The target is mouse glutathione S-transferase omega-2.

Target sequence: MSGDLSRCLGKGSCPPGPVPEGVIRIYSMRFCPYSHRARLVLKAKGIRHEVININLKSKPDWYYTKHPFGQIPVLENSQCQLVYESVIACEYLDDVYPGRKLFPYDPYERARQKMLLELFCKVPPLSKECLIALRCGRDCTDLKVALRQELCNMEEILEYQNTTFFGGDCISMIDYLVWPWFERLDVYGLADCVNHTPMLRLWIASMKQDPAVCALHTDKSVFLGFLNLYFQNNPCAFDFGLCNPIIR

Starting binder sequence: SMRYFIERMVKVVRRWLAAHADEPDDPNVKWGRRLVASYERLKNGGDADADDLHAGLERFLEYLIYNAF

Here is the predicted structure of the unmutated complex.
């Protein structure tokens, strides 16, 4: 089961009330990979939180008080403090809340994870460009070559390290930060991009056994339904697959 | 090497089997156990066909990647 299943708030909706004491709020959308980073950290650390989903094609005017450009994710605490940028949000959660540290305590190992994140930086935009090209019936051969090269670079890291996860023998922050894009390869039509990266395939299988990843898993058919409506410019895309409340 | 890669795949299968220890009659649990048993025979000096084990582990990995949740 993935995170909160509430319907998105869109233009014309009322702003939410204040964040309750003892709870952190995340402004999110079920299918957003950047928000997924923070949702994984919230789940992995057992952090008590509430989710407000935002309709990204019809953003409420009040949402711009939470983020100057209306982006997600954004964290809000009971002191009305806001934290945005997905990696910054994840690190904030890891620093503030108790439990197993997801970034390593050792400064060098923490720096290594951030260096690996920089190596990963081209994968999100390349995967998005590939998705758009495939959905629009355009040739994406050169884009897929570029994406495969970036995935090969990640493969070499796992080969060199000889560890189950990018973070070592235990799952850690770097694994959660990159996972949303590997999770989406199949639904994006890019599963063949890892056919010749066996260490990444082992890593994917290992990540799917993680309780936080399992808890936030979205069924492929639901994700595909979202993508179909999204590329039709249907503003209802963001609520696809939710149980319909009885409307009176 | 192939044996090194086989060891890595078996490690992933063992972790999955441990997480599903309460489901001993599940066909996929039985399948994973047979693969681990084949690996143990290979490791203990058997000339067991490493190519056949590798192929079997690849099919199980495909299941873990796309079908297990």
């Amino acid at each position: 089961m993935s995170g909160d299943l509430s319907r998105c708030l869109g233009k014309g909706s009322c702003p939410p009330g204040p964040v309750p004491e003892g709870v952190i709020r995340i402004y999110s959308m079920r299918f957003c990979p950047y928000s997924h980073r923070a949702r994984l950290v919230l789940k992995a650390k057992g952090i008590r939180h509430e989710v407000i989903n935002i309709n990204l094609k019809s953003k409420p005017d009040w949402y711009y008080t939470k983020h100057p450009f209306g982006q997600i994710p954004v964290l809000e605490n009971s002191q009305c403090q806001l934290v945005y940028e997905s990696v910054i949000a994840c690190e904030y959660l890891d620093d503030v809340y108790p439990g197993r540290k997801l970034f390593p305590y050792d400064p060098y190992e923490r720096a290594r994870q951030k260096m690996l994140l920089e190596l990963f930086c081209k994968v999100p935009p390349l995967s998005k460009e590939c998705l758009i090209a495939l959905r629009c019936g355009r040739d994406c051969t050169d884009l897929k070559v570029a994406l495969r090269q970036e995935l090969c670079n990640m493969e070499e890291i796992l080969e060199y390290q000889n560890t189950t996860f990018f973070g070592g023998d235990c799952i850690s922050m770097i694994d959660y930060l990159v996972w949303p894009w590997f999770e989406r390869l199949d639904v994006y039509g890019l599963a063949d991009c890892v056919n010749h990266t066996p260490m990444l395939r082992l890593w994917i299988a290992s990540m799917k056994q993680d309780p936080a990843v399992c808890a936030l898993h979205t069924d492929k058919s639901v994700f595909l339904g979202f993508l179909n409506l999204y590329f039709q410019n249907n503003p209802c895309a963001f609520d696809f697959g939710l149980c319909n409340p009885i409307i009176r | 090497s192939m044996r090194y890669f086989i060891e890595r795949m078996v490690k992933v299968v063992r972790r999955w089997l441990a997480a599903h220890a309460d489901e001993p009659d599940d066909p996929n649990v039985k399948w994973g156990r047979r693969l681990v048993a084949s690996y143990e025979r290979l490791k203990n000096g058997g000339d067991a066909d490493a190519d056949d084990l590798h192929a079997g582990l690849e099919r199980f990995l495909e299941y873990l990647i796309y079908n297990a949740f």

All structures and binding effects described here are computed rather than measured, and may be mistaken.

The first design, Y4R/M9A, has higher predicted affinity than the start. Both positions lie in binder helix 1. Y4 hydrogen-bonds to target N162, whereas R4 lies against target N162 and M199 and donates a hydrogen bond to the backbone of E159. A9 keeps only a trace of the methionine's contact with target L202. The long, flexible arginine may suit this polar edge of the site, although the two effects are not separated. Both replacements are carried forward.

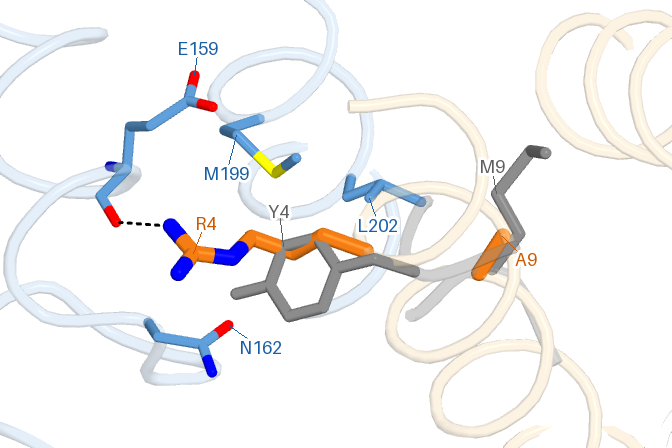
Y4R/M9A beside target E159, N162, M199 and L202, with old side chains in gray, new ones in orange and target residues in blue. Here and below, any dashes link polar atoms that lie close in one sampled model; the text follows the consensus of the predictions, so the two can differ.

R15L leaves predicted affinity essentially unchanged. In helix 1, R15 only grazes target T164, S206 and Q209, and leucine grazes Q209 alone. Neither side chain engages firmly, which may explain why the charge is dispensable. The running best keeps R15.

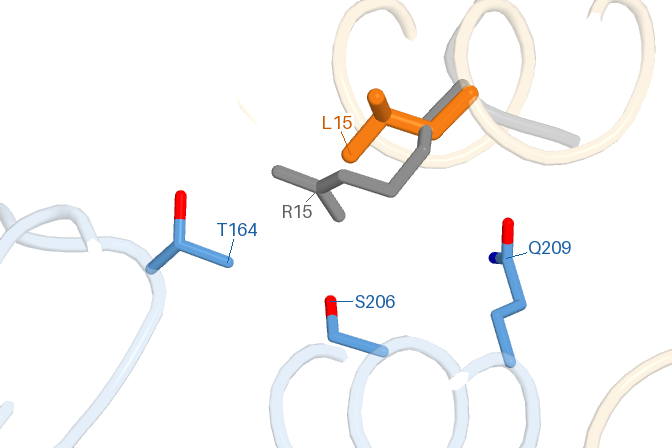
R15L with target T164, S206 and Q209.

With V12F, predicted affinity is about that of the running best. The valine in helix 1 touches target L202, and the larger ring also reaches A205, S206 and Q209. However, binder W16 loses its contacts with target Q209, and binder F5 loses target L202. The added bulk appears to trade one set of contacts for another, and it is not adopted.

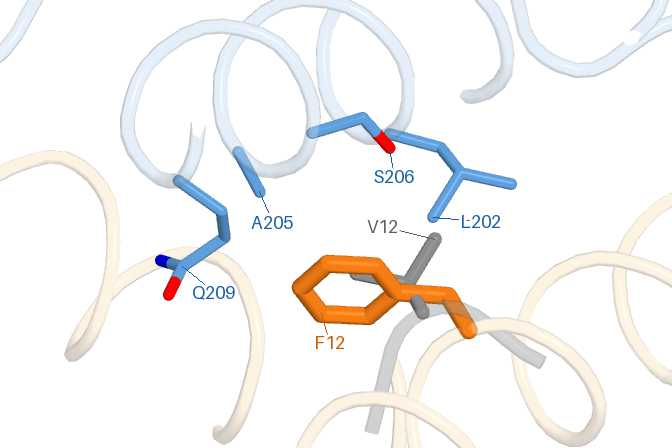
V12F with target L202, A205, S206 and Q209.

R8Q/W16Y makes no appreciable difference to predicted affinity. In helix 1, R8 rests against target N162 and M199 and hydrogen-bonds to the T163 backbone, while Q8 bonds to the side chain and backbone of N162. Further along the helix, Y16 retains the backbone hydrogen bond to target Q209 but not the tryptophan's packing. A neutral amide seems able to serve this target loop in place of arginine. Neither replacement is kept.

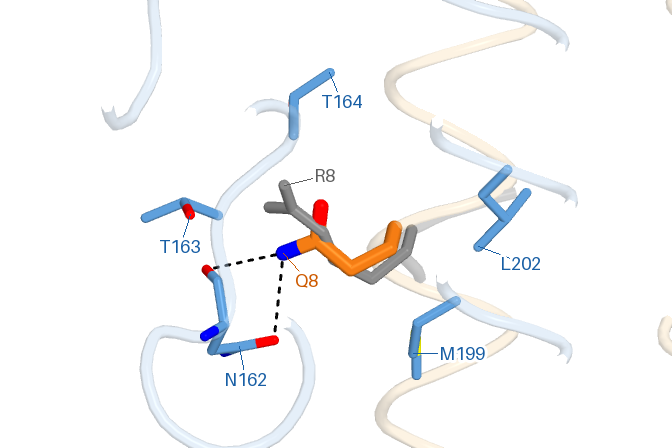
R8Q with target N162, T163, T164, M199 and L202.

Predicted affinity for E62D/Y66Q, in helix 3, is level with the running best. The shorter D62 preserves the salt bridge to target R201, which also pairs with binder E58. Q66 gives up the tyrosine's contacts with target D186 and A191 and only skims K208. Those ring contacts may be minor or offset by gains elsewhere. The running best stands.

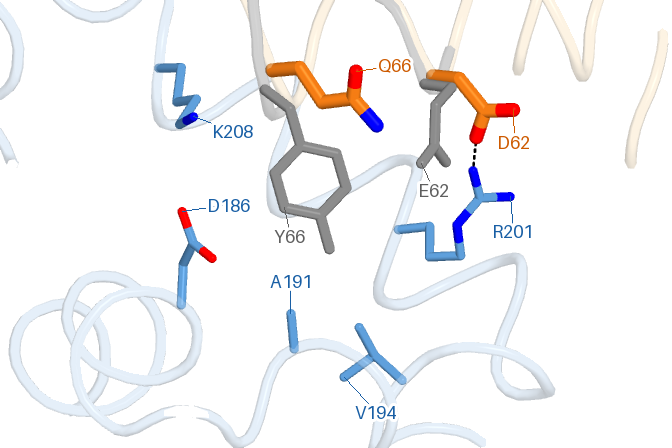
E62D/Y66Q with target D186, A191, V194, R201 and K208.

The R8Q/A48D design shows little change in predicted affinity. Q8 exchanges the bond to the target T163 backbone for bonds to N162 and T164, and stays against M199. Binder position 48 is in a loop and has no stable target contact as alanine or aspartate. The result fits an even exchange of polar contacts, and both replacements are dropped.

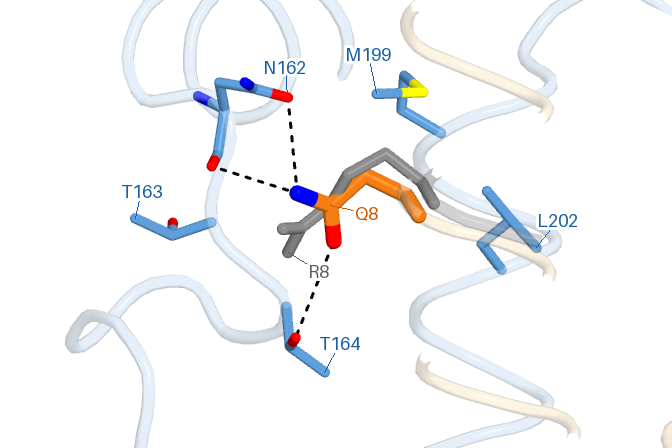
R8Q beside target N162, T163, T164, M199 and L202.

S38E/L61I gives higher predicted affinity. Position 38, in binder helix 2, has no steady contact with the target before or after. In helix 3, I61 sits against target R201 and L202, just as leucine does, so the contacts alone do not explain the gain. The β-branched side chain may fit that surface more closely, but this pair cannot establish it. The design becomes the running best.

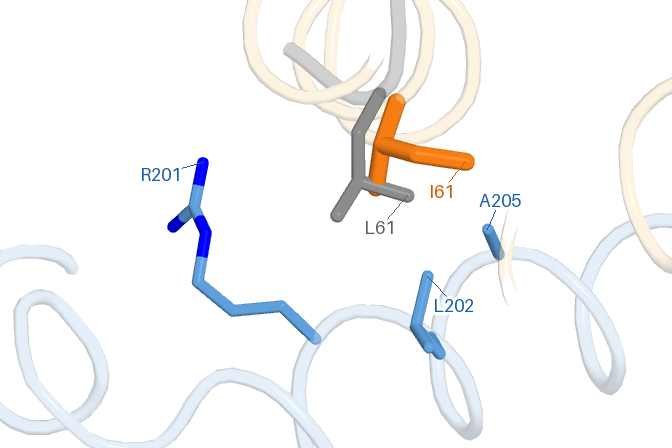
L61I with target R201, L202 and A205.

For R15L/I65E, predicted affinity is far lower. I65, in helix 3, covers target R201, I204 and A205. Glutamate loses this packing and forms a salt bridge with R201, while binder E62 loses its own bridge to that residue. L15 contacts target S206 and Q209. Because R15L alone is neutral in an earlier design, the likely cause is a carboxylate placed on a largely nonpolar patch. The pair is discarded.

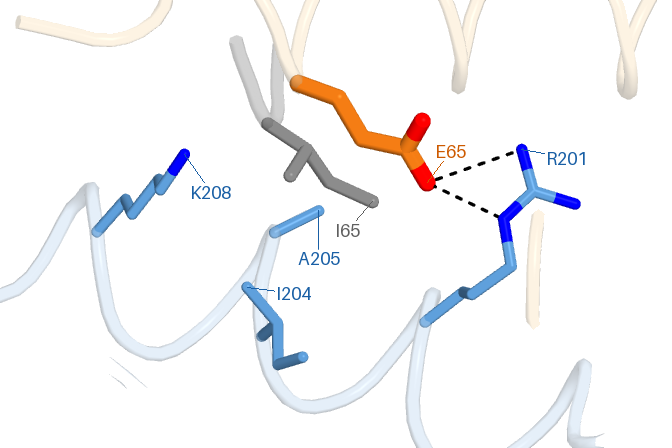
I65E with target R201, I204, A205 and K208.

R4S/I61L has much lower predicted affinity than the running best. The short serine holds none of the arginine's contacts with target E159, N162 and M199, and binder R8 shifts from target T163 and T164 toward L158 and E159. L61 still touches target R201 and L202. Losing R4 is the more visible change, but the return to leucine may also cost something. R4 and I61 stay.

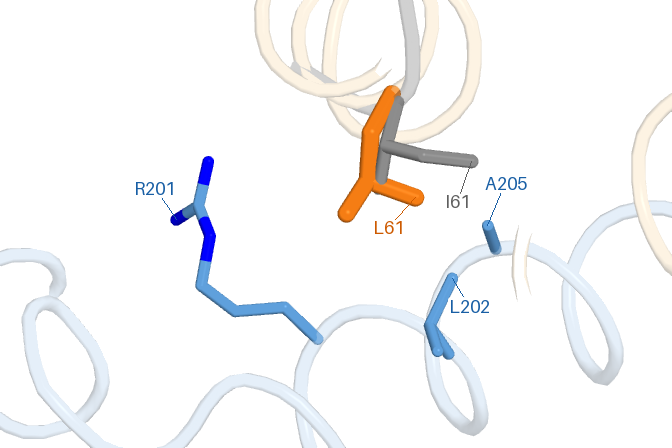
I61L with target R201, L202 and A205.

Predicted affinity is higher with F69N. The phenylalanine at the binder's C-terminus leans on target K208, whereas asparagine makes no lasting target contact. The contacts do not account for the improvement, though a small polar residue may suit a chain end near solvent better than an aromatic ring. N69 enters the running best.

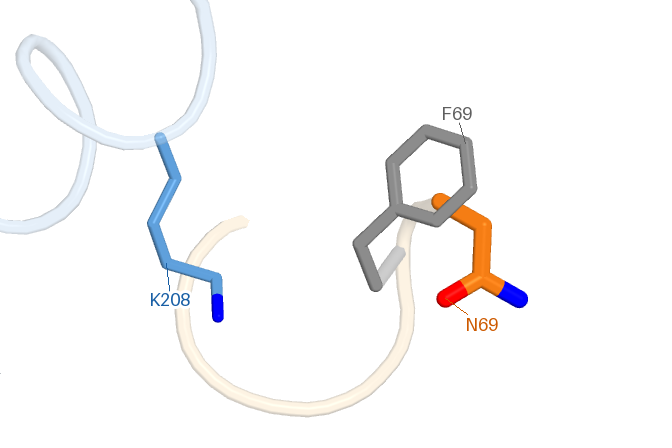
F69N with target K208.

The reversion E38S has no clear effect on predicted affinity. Neither residue at this helix 2 position engages the target steadily. This suggests that the earlier gain from S38E/L61I comes mainly from isoleucine. The running best retains E38.

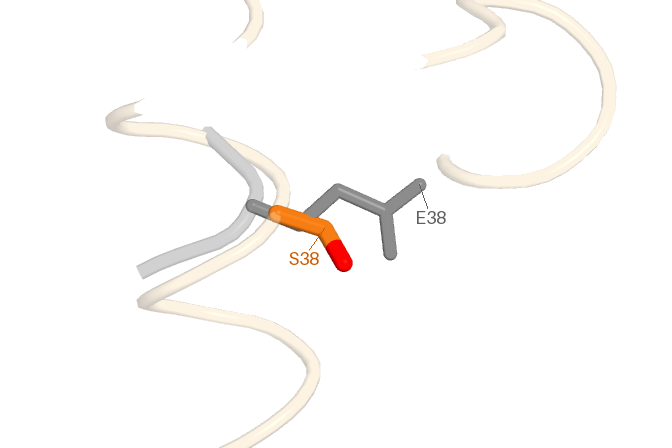
E38S, with no target residue near enough to be drawn.

R8Q/L57Y yields lower predicted affinity. R8 contacts target N162 and T163, and Q8 remains well engaged, hydrogen-bonding to N162 and T164 and touching T163 and M199. Position 57, in binder helix 3, has no stable target contact in either form. Since other designs tolerate R8Q, suspicion falls on the tyrosine, whose bulk may disturb the binder's own packing. Consistent with this, binder I61 loses contact with target A205. Neither replacement is carried forward.

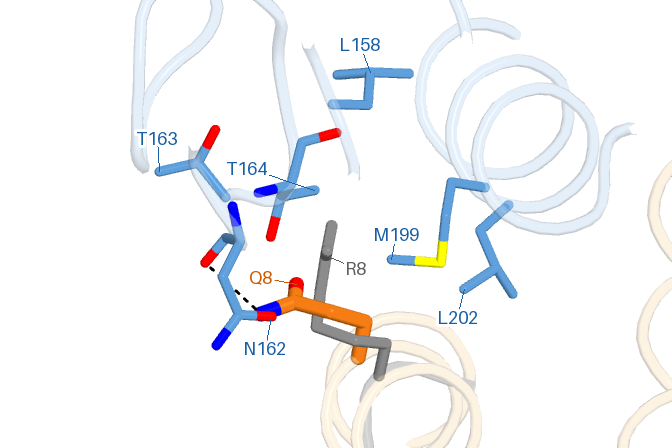
R8Q with target L158, N162, T163, T164, M199 and L202.

With F5Y, in helix 1, predicted affinity is higher. Both rings lie against target P198 and L202, and no new hydrogen bond appears, so the contacts leave the gain unexplained. One possibility is that the hydroxyl makes a partly exposed ring edge more compatible with water while preserving the nonpolar contact. Y5 joins the running best.

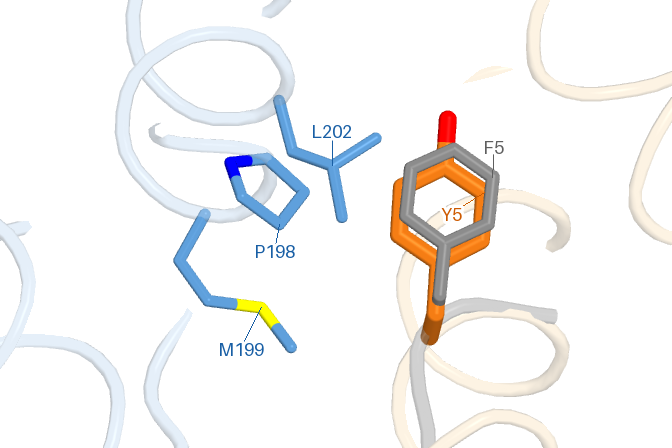
F5Y with target P198, M199 and L202.

R8Q/E62D roughly matches the running best in predicted affinity. Q8 hydrogen-bonds to target N162 instead of the T163 backbone, and D62 maintains the salt bridge to target R201. Binder R4 loses its salt bridge to target E159, and binder Y66 loses target D186 and A191, without evident net cost. The pair is not retained.

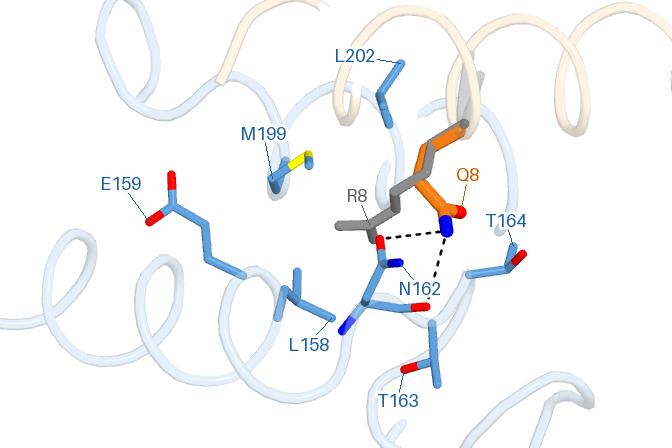
R8Q with target E159, N162, T163, T164 and M199 among the surrounding residues.

On its own, E62D leaves predicted affinity about where it is. Either acid pairs with target R201, whose flexible side chain can probably accommodate a partner shorter by one methylene. The running best keeps E62.

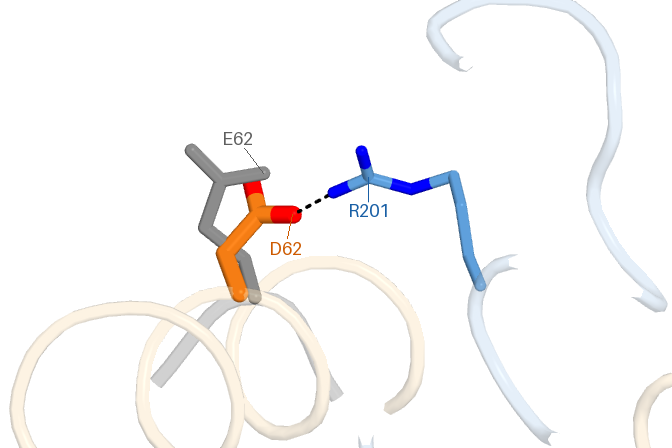
E62D with target R201.

Predicted affinity holds steady with G32A/Y63W. Position 32 is in binder helix 2 and position 63 in helix 3, and neither makes a persistent target contact before or after. Alanine generally favors a helix more than glycine does, but no net benefit shows here. Both replacements are set aside.

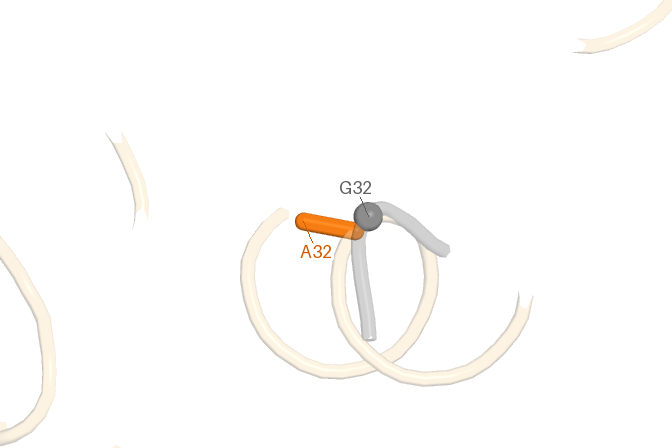
G32A, with no target residue close enough to appear.

R8Q alone gives about the same predicted affinity as the running best. Glutamine gives up the contacts with target M199 and the T163 backbone, and bonds to both the side chain and backbone of N162. This supports the view that either polar residue can serve here, and that L57Y is the likelier source of the loss with R8Q/L57Y. R8 remains.

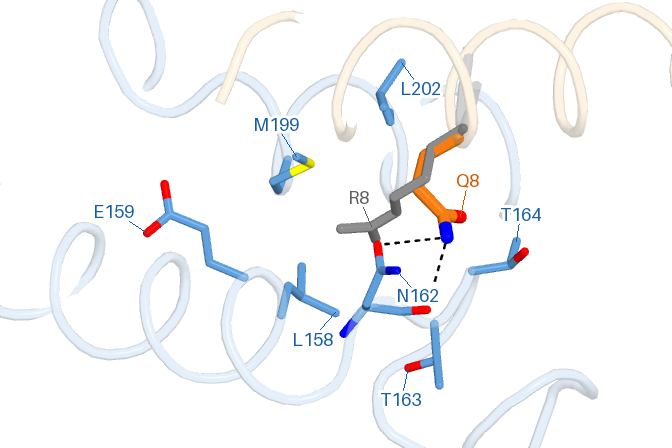
R8Q near target residues including E159, N162, T163, T164 and M199.

The best design overall is the one produced by F5Y, which carries Y4R/F5Y/M9A/S38E/L61I/F69N relative to the start. Its predicted affinity is far higher than that of the starting binder, and its interface is modelled with confidence.

Final binder sequence: SMRRYIERAVKVVRRWLAAHADEPDDPNVKWGRRLVAEYERLKNGGDADADDLHAGLERFIEYLIYNAN

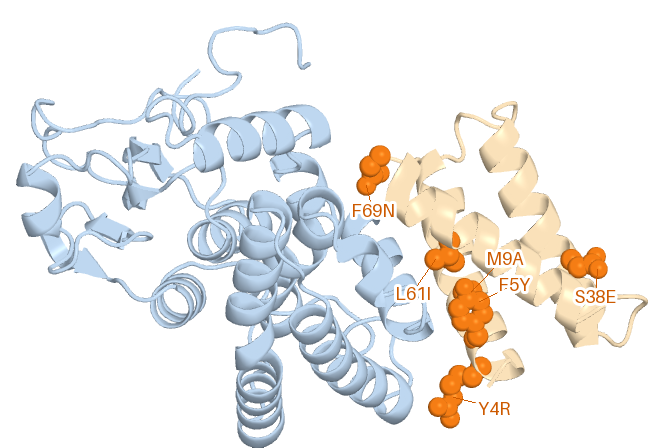
The final complex, with the target in pale blue, the binder in pale orange and side chains that differ from the start as orange spheres.

The predictions favor a binder whose helices 1 and 3 cover the target helix around P198, R201, L202, I204 and A205 with largely nonpolar side chains. In the binder, that means isoleucine at 65, isoleucine apparently ahead of leucine at 61, and tyrosine ahead of phenylalanine at 5. A9, V12 and L64 complete this face, with no benefit from a larger ring at 12, and W16 meets target Q209.

Around that patch, the predictions favor polar side chains with enough reach. Binder position 4 does best in designs with arginine, which spans target E159, N162 and M199. Position 8 accepts arginine or glutamine against the target loop from N162 to T164, and position 62 accepts either acid opposite target R201. At the binder's C-terminus, asparagine is preferred to phenylalanine. The changes to avoid, each inferred from a paired replacement, are an acid at 65, a short side chain at 4 and a bulky aromatic residue at 57.